Side-chain replacements in a minibinder against a DUF4258 protein

The surface this binder covers is a patch of strands, loops and a little helix on a DUF4258 domain-containing protein from Planctomycetota. Nothing here was made or tested in a laboratory: all structures and binding effects are computed.

Target sequence: MQLFQKLKTLVFEERYVIGQHASERLEERGMMEWQAVVGLANGVLLKERLDAQPNPIIEVSQILEDGTRVKAVWSYLGNSGFAKLVTVHYFDEE

The 66-residue starting binder: MKRYVLIGVRDPYGIDMNLYDAEELHKNIAVMVLVFPEDVTEEEAREVAEKTLRARGIYNFEIFFA

A model of the two together, with the target as the first chain:
């Protein structure tokens, strides 16, 4: 939970970046980056992987404005103090 | 003139280039992060980063790749 709160704080402070892979996944469904960003605040934590390489990650269930449900993967960039949206997975793809 | 350091770190999803105020490196707080795709080379990332920083009025910087 501690990592989840840290990442939400960073995103609220606008200290985040959208990874290129995540941007491509959002574009495939016509989703704007801001929708994934604002969805983190009310997201449901699914998993924290503090041992992930190269940086620790969280997996969060988020609901986009149109009701689409995604699993967002956010990373804490310890060398910079930024959050990074690494990728999104759409649950209807499974 | 303020001096900056840009450090590129490659991971499976591309290169993240972290811009630091050189006098505040010990804080591990970047002023900016630039993100590049998986297929970018270090040379390409360097070129784009230099243009980006100059476009934002940052001229006193060094670039390293970890």
């Amino acid at each position: 939970m501690q990592l989840f709160q840290k990442l939400k704080t960073l995103v609220f402070e606008e200290r985040y970046v959208i990874g290129q892979h995540a941007s491509e996944r959002l574009e495939e469904r016509g989703m704007m980056e801001w929708q994934a960003v604002v969805g983190l605040a009310n997201g449901v934590l699914l998993k924290e992987r503090l041992d992930a390489q190269p940086n620790p990650i969280i997996e969060v269930s988020q609901i986009l404005e149109d009701g689409t449900r995604v699993k967002a993967v956010w990373s804490y960039l310890g060398n910079s103090g930024f959050a990074k949206l690494v990728t999104v997975h759409y649950f209807d793809e499974e | 003139m303020k001096r900056y350091v840009l450090i590129g770190v490659r991971d499976p999803y591309g290169i993240d280039m972290n811009l630091y105020d050189a006098e505040e490196l010990h804080k591990n707080i970047a002023v900016m992060v630039l993100v590049f795709p998986e297929d970018v080379t270090e040379e390409e990332a360097r070129e784009v980063a230099e243009k980006t920083l100059r476009a934002r009025g940052i001229y006193n910087f060094e670039i390293f790749f970890a």

Each variant is built on, and compared with, the best design so far, called the parent. Replacements are always in the binder.

1. Problem: The starting binder has no reliable placement on the target, so its contacts are unknown. What do Y13F and N28L in its loops, with N18I in strand 2, achieve? Solution: The predicted effect is negative. All three remove polar groups, but the variant also lacks a dependable placement, so contacts cannot explain why.

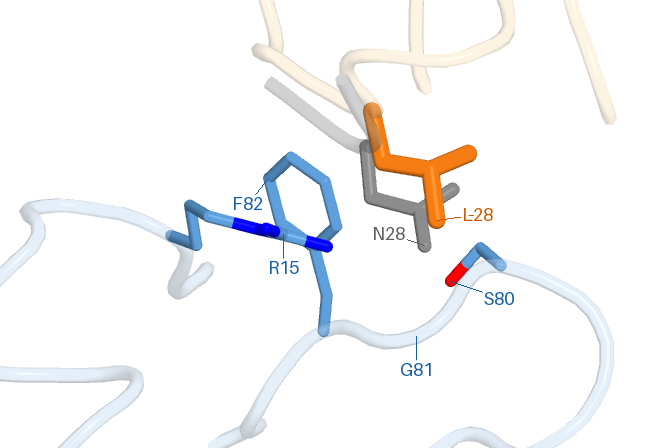
N28L near target Arg15, Ser80 and Phe82 (blue), with the old side chain (gray) overlaid on the new (orange). Throughout, dashed lines are the polar contacts of just the one model drawn; some don't hold up in repeat predictions, and the text doesn't count them.

2. Problem: What if N28L comes with V9E, which puts a charge on strand 1? Neither old residue has a known partner. Solution: The calculation shows about no change. The binding position stays uncertain, and the parent is kept.

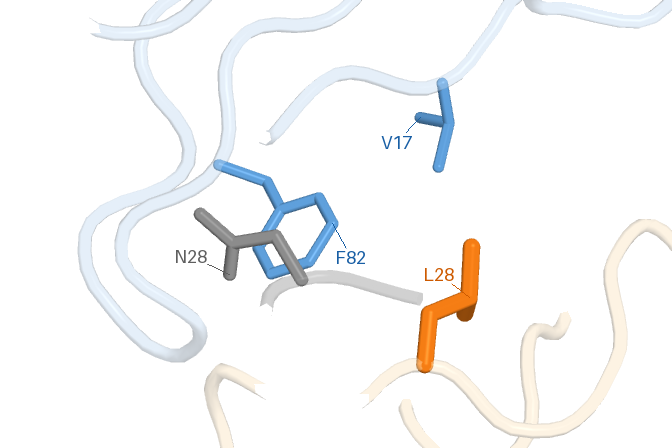
N28L near target Val17 and Phe82, with the parent overlaid.

3. Problem: How do V9E and N28L fare alongside Y13F, which removes the hydroxyl from the equally unplaced Tyr13? Solution: This variant underperforms in silico. Comparison with variant 2 suggests that Y13F is a liability in this background, though no contacts show why.

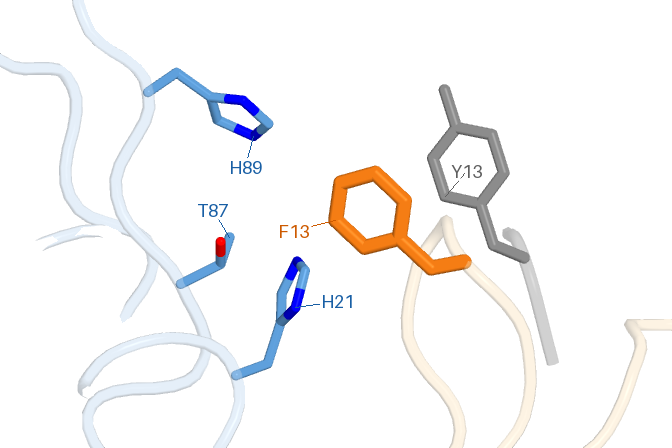
Y13F near target His21, Thr87 and His89, with the parent overlaid.

4. Problem: N28S and I29V shorten two loop residues, and V31T makes strand 3 more polar, all at sites without established contacts. What follows? Solution: The predicted effect is roughly neutral, and the parent stays. Ser28 grazes target residues Gly78 to Gly81, Val29 brushes target Arg15 and Ser80, and Thr31 just reaches target Phe82, perhaps all too lightly to matter.

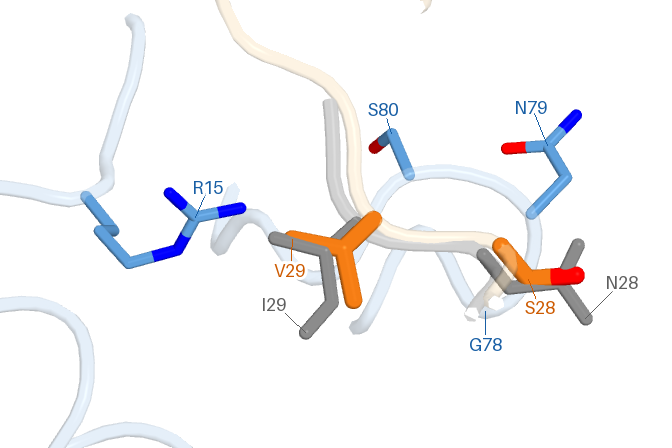
N28S and I29V beside target Arg15, Gly78, Asn79 and Ser80.

5. Problem: What comes of N28P in a loop, with V33A and V35P in strand 3, where the parent's contacts are undefined? Solution: The calculation disfavors them, and no trustworthy placement emerges. Proline lacks a backbone hydrogen-bond donor, so Pro35 might disturb the strand.

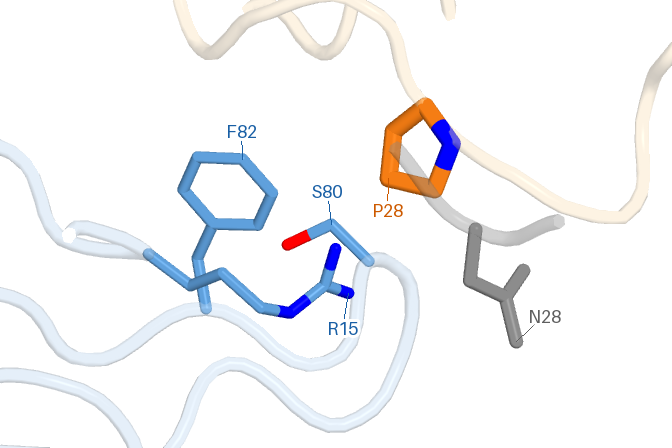
N28P near target Arg15, Ser80 and Phe82, with the parent overlaid.

6. Problem: D11R reverses a charge on strand 1, Y20D adds one to strand 2, and A30Y enlarges a loop residue, none with known partners. Does it matter? Solution: The variant is about level with the parent in silico and is not kept. Its contacts remain unresolved.

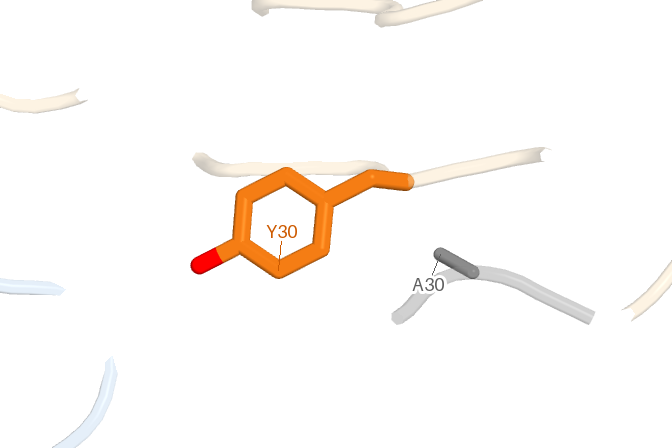
A30Y with the parent overlaid and no target residue close enough to draw.

7. Problem: What about milder replacements at two of those sites, D11E and A30S? Solution: Their predicted effect is negative. Without a settled placement, the cost of a longer acid and an added hydroxyl goes unexplained.

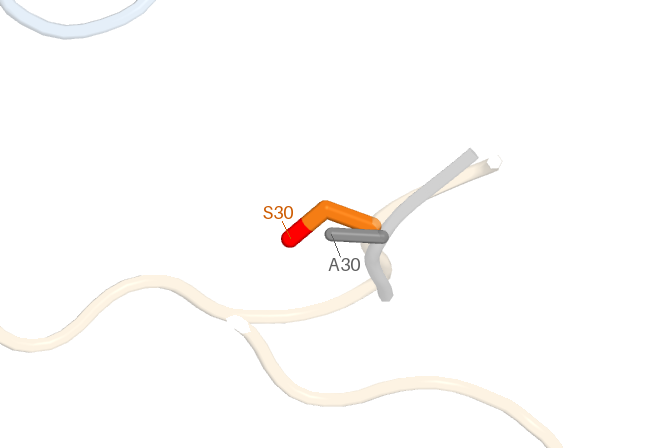
A30S with the parent overlaid and no target residue within drawing range.

8. Problem: N28S shortens one loop residue of unknown contacts, and A30D makes another acidic. How does the pair do? Solution: It is disfavored by the calculation, with no reliable interface to supply a reason.

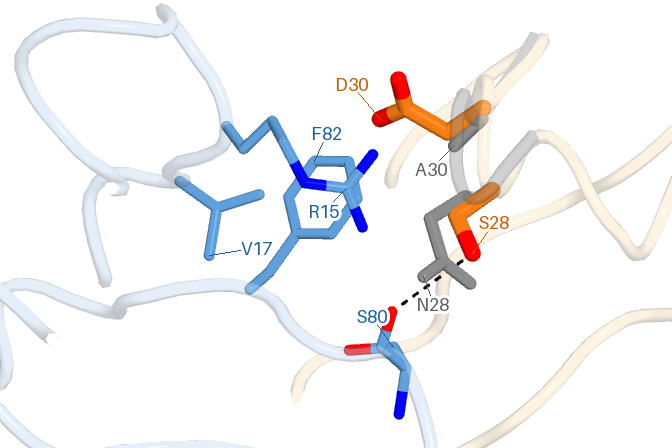
N28S and A30D near target Arg15, Val17, Ser80 and Phe82, with the parent overlaid.

9. Problem: I7K and V9E put charges on strand 1, while Y20F removes a hydroxyl from strand 2. The old residues have no assignable contacts. What happens? Solution: The modelled interface improves, and this variant becomes the parent. Glu9 lies against target Pro54 and hydrogen-bonds to target Asn55, Phe20 rests on target Ser80, and Lys7 finds no steady partner. A carboxylate suits the asparagine's amide, but V9E brought no evident gain in variants 2 and 3, so the benefit probably depends on its companions.

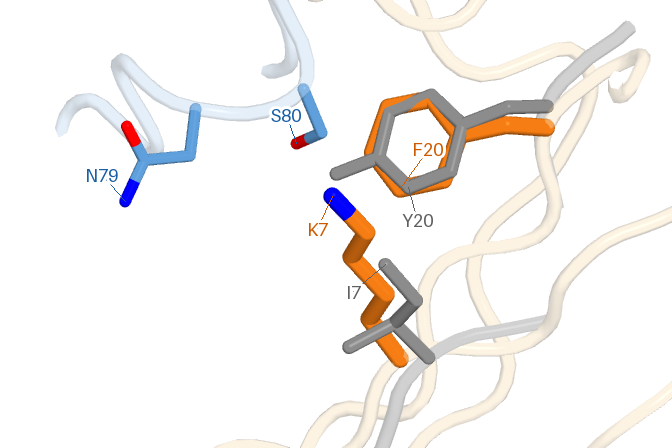
Y20F and I7K beside target Asn79 and Ser80.

10. Problem: Loop residue Pro12 skims target Gln53 and Pro54, while Val33 sits against target Val17 and Phe82. What do P12S and V33Y do? Solution: The modelled interface deteriorates sharply, and the binder's placement becomes uncertain. Tyrosine may crowd the hydrophobic patch, or losing proline may loosen the loop.

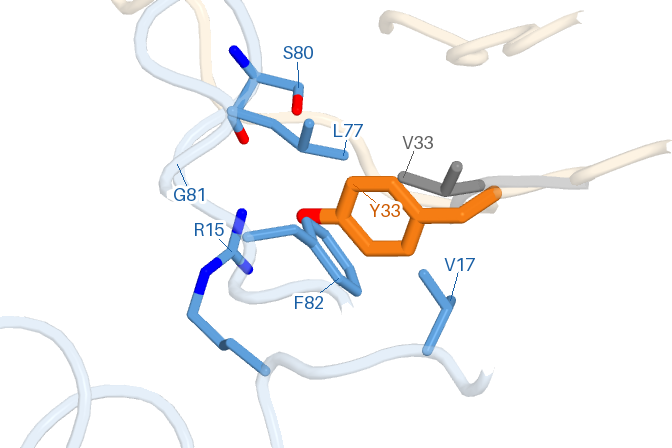
V33Y laid onto the parent's pose, near target Arg15, Val17, Leu77 and Phe82.

11. Problem: Asp11 contacts target Pro54 and forms a salt bridge with target Lys84. Asn18 hydrogen-bonds to target Ser80. Ala30 nestles against target Ser80 and Phe82, its backbone bonding to target Arg15 and Ser80. How do D11W, N18S and A30Y fare? Solution: They are strongly disfavored by the calculation, leaving no dependable interface. Losing the charge pair and forcing a ring into alanine's space are both plausible causes.

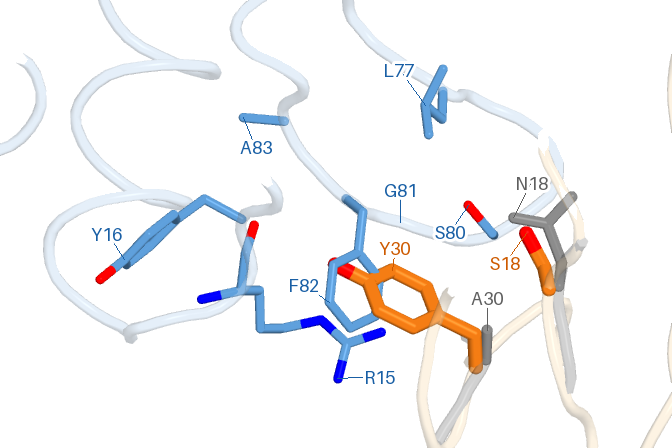
A30Y and N18S laid onto the parent's pose, near target Arg15, Ser80 and Phe82.

12. Problem: Tyr13 leans on target His21 and Val86, and Ile29 brushes target Arg15 and Ser80. What results from shrinking both, with Y13N and I29V? Solution: The variant outperforms by a wide margin in silico and becomes the parent. Asn13 only grazes target Gln20 and His21, while Val29 keeps the same light contacts. Glu9 gains packing and a hydrogen bond with target Asn79. However, Asp11 and Asp16 lose their packing against target Pro54 and Lys84 respectively, and Asn18 loses its hydrogen bond to target Ser80. These contacts do not readily explain so large a gain.

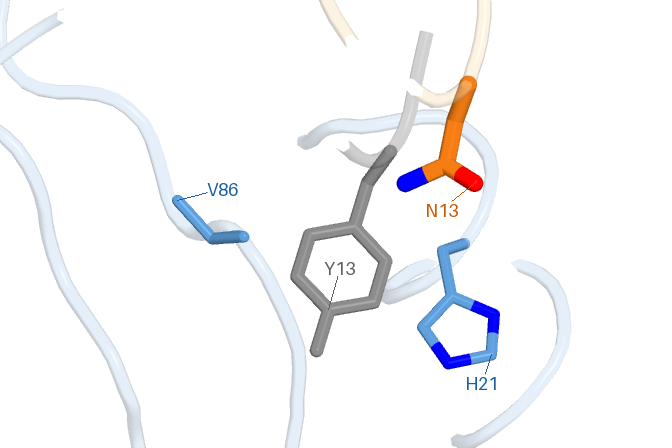
Y13N beside target His21 and Val86.

13. Problem: Asp11 pairs with target Lys84, Asn13 skims target Gln20 and His21, and Ala30's backbone bonds to target Arg15 and Ser80. What about D11N, N13S and A30V? Solution: The predicted effect is strongly negative, and the binder can no longer be placed reliably. Neutral asparagine cannot keep the salt bridge, and branched valine may hinder the backbone's close approach; either could contribute.

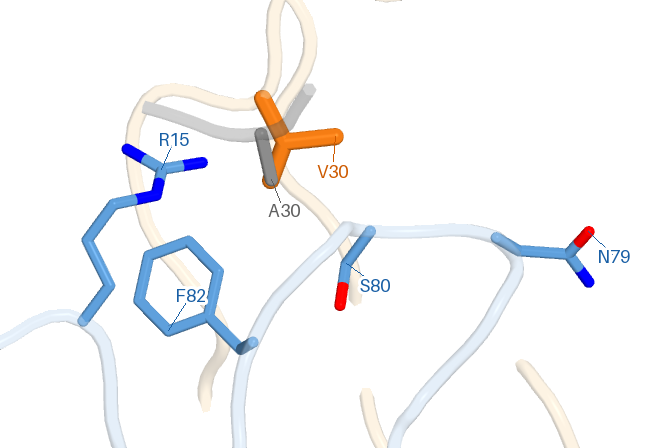
A30V beside target Arg15, Asn79, Ser80 and Phe82.

14. Problem: Asn28 lightly meets target Gly78 to Gly81. Val33 and Val35 both rest on target Val17, and Val33 also on target Phe82. How do N28H, V33A and V35Y compare? Solution: They underperform badly in silico, with no clear binding position. Shrinking one valine and enlarging the other may spoil the fit of strand 3.

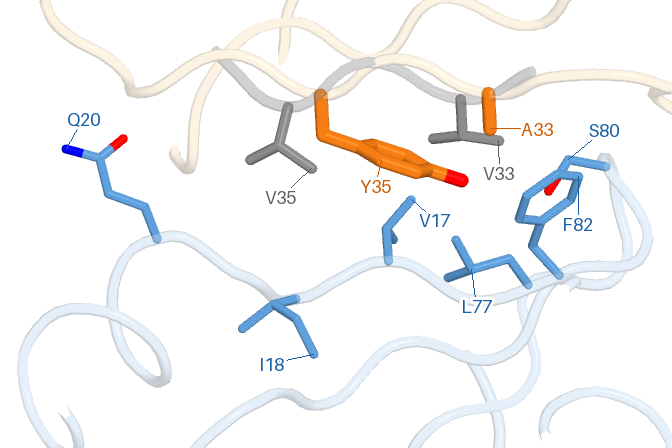
V35Y and V33A laid onto the parent's pose, near target Val17, Gln20 and Phe82.

15. Problem: Val29 brushes target Arg15 and Ser80, Ala30 hydrogen-bonds to both, and Val33 covers target Val17 and Phe82. What follows from V29F, A30G and V33A? Solution: The modelled interface deteriorates greatly and loses its definition. Glycine may slacken the loop, and alanine may leave a hydrophobic gap. Every variant that replaces Val33 fares worse, although none changes it alone.

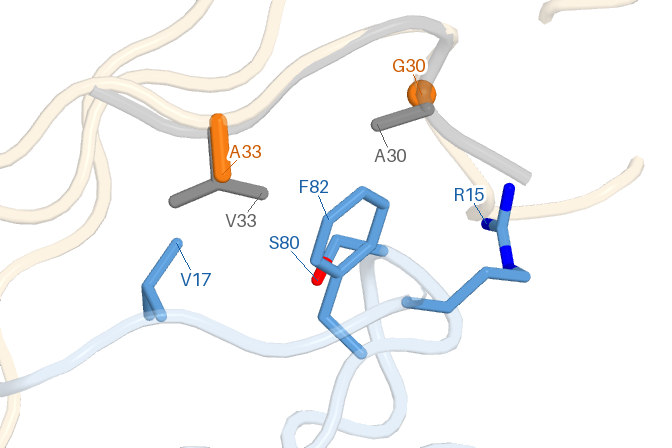
V33A and A30G laid onto the parent's pose, near target Arg15, Val17, Ser80 and Phe82.

16. Problem: Asn13 makes only glancing contact with target Gln20 and His21, as does Asn28 with target Gly78 to Gly81. What if N13F and N28L make both hydrophobic? Solution: The calculation strongly disfavors the pair. The placement becomes unreliable, leaving no contacts to account for the drop.

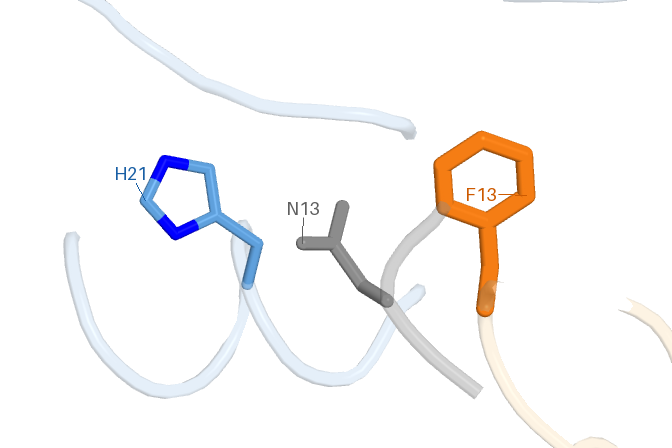
N13F laid onto the parent's pose, near target His21.

17. Problem: Asp16 in strand 2 forms a salt bridge with target Lys84. In strand 3, Met32 just reaches target Phe82, and Phe36 grazes target Gln20. What do D16S, M32L and F36L bring? Solution: A large negative effect is predicted, with no settled placement. The lost salt bridge is the likeliest cause, though the leucines could also disturb the binder's fold.

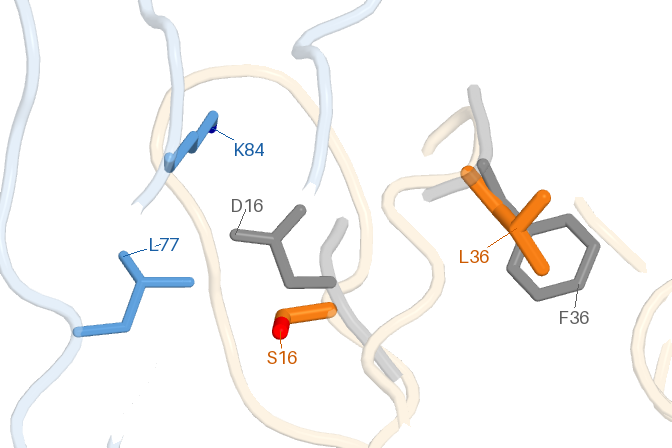
D16S and F36L, shown with target Leu77 and Lys84.

18. Problem: Asn18 rests on target Ser80, while Asn13 still skims target Gln20 and His21, and Asn28 target Gly78 to Gly81. How do N13F, N18I and N28L fare together? Solution: This variant is favored by the calculation and becomes the parent. The binder shifts, setting Phe13 against target His21 and Val86, and both Ile18 and Leu28 against target Phe82. Leu28 also lies along target Arg15 and bonds to it through its own backbone, while Ala30 loses its hydrogen bonds. Lys7 and the Gly8 backbone engage target Asn79, and Glu9 moves its hydrogen bond from there to target Asn55. Only N18I separates this from variant 16, so isoleucine makes the difference here, probably by completing a hydrophobic cluster around target Phe82. The same three residues underperform in variant 1, suggesting that they need the replacements inherited since.

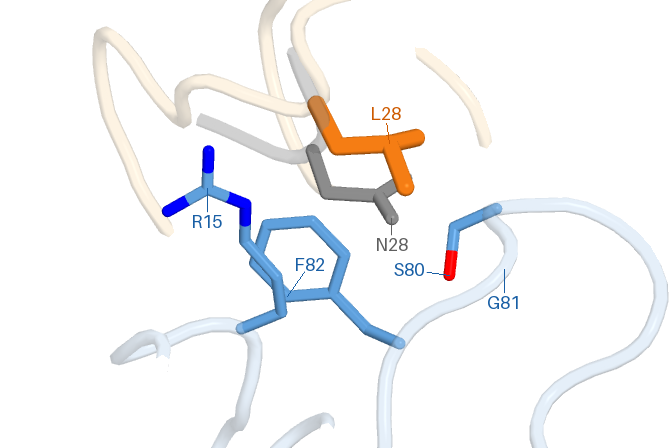
N28L near target Arg15, Ser80, Gly81 and Phe82, with the previous parent overlaid.

The best design in the calculation is variant 18, which carries I7K, V9E, Y13F, N18I, Y20F, N28L and I29V relative to the start. It far outperforms the starting binder in silico, and its interface is predicted with confidence.

Its sequence: MKRYVLKGERDPFGIDMILFDAEELHKLVAVMVLVFPEDVTEEEAREVAEKTLRARGIYNFEIFFA

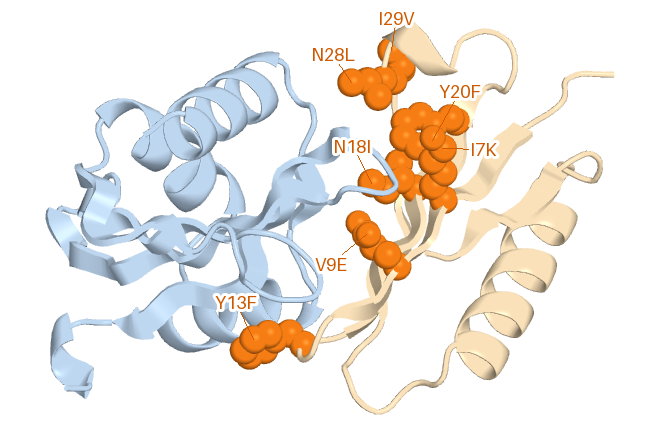
The final complex, with the target pale blue, the binder pale orange and the side chains that differ from the start as orange spheres.

Against this target, the predictions favor a hydrophobic center. Binder Ile18, Phe20, Leu28 and a small Ala30 gather around target Phe82, while Val33 covers target Val17 and Val35 meets target Gln20. Phe13 can rest on target His21 and Val86, but it is favored only together with Ile18 and the inherited replacements; the smaller asparagine serves in an earlier parent.

Around that center, the predictions favor polar anchors: acidic side chains at binder positions 11 and 16 for target Lys84, glutamate at 9 for target Asn55, and hydrogen bonds from Lys7 and the backbones of Gly8 and Phe64 to target Asn79. The binder backbone at 27 and 28 holds target Arg15.

The calculation disfavors variants that remove either salt-bridging aspartate, replace Val33 or Val35, or change the size of Ala30 once the interface has formed. Each of those warnings rests on replacements made in combination.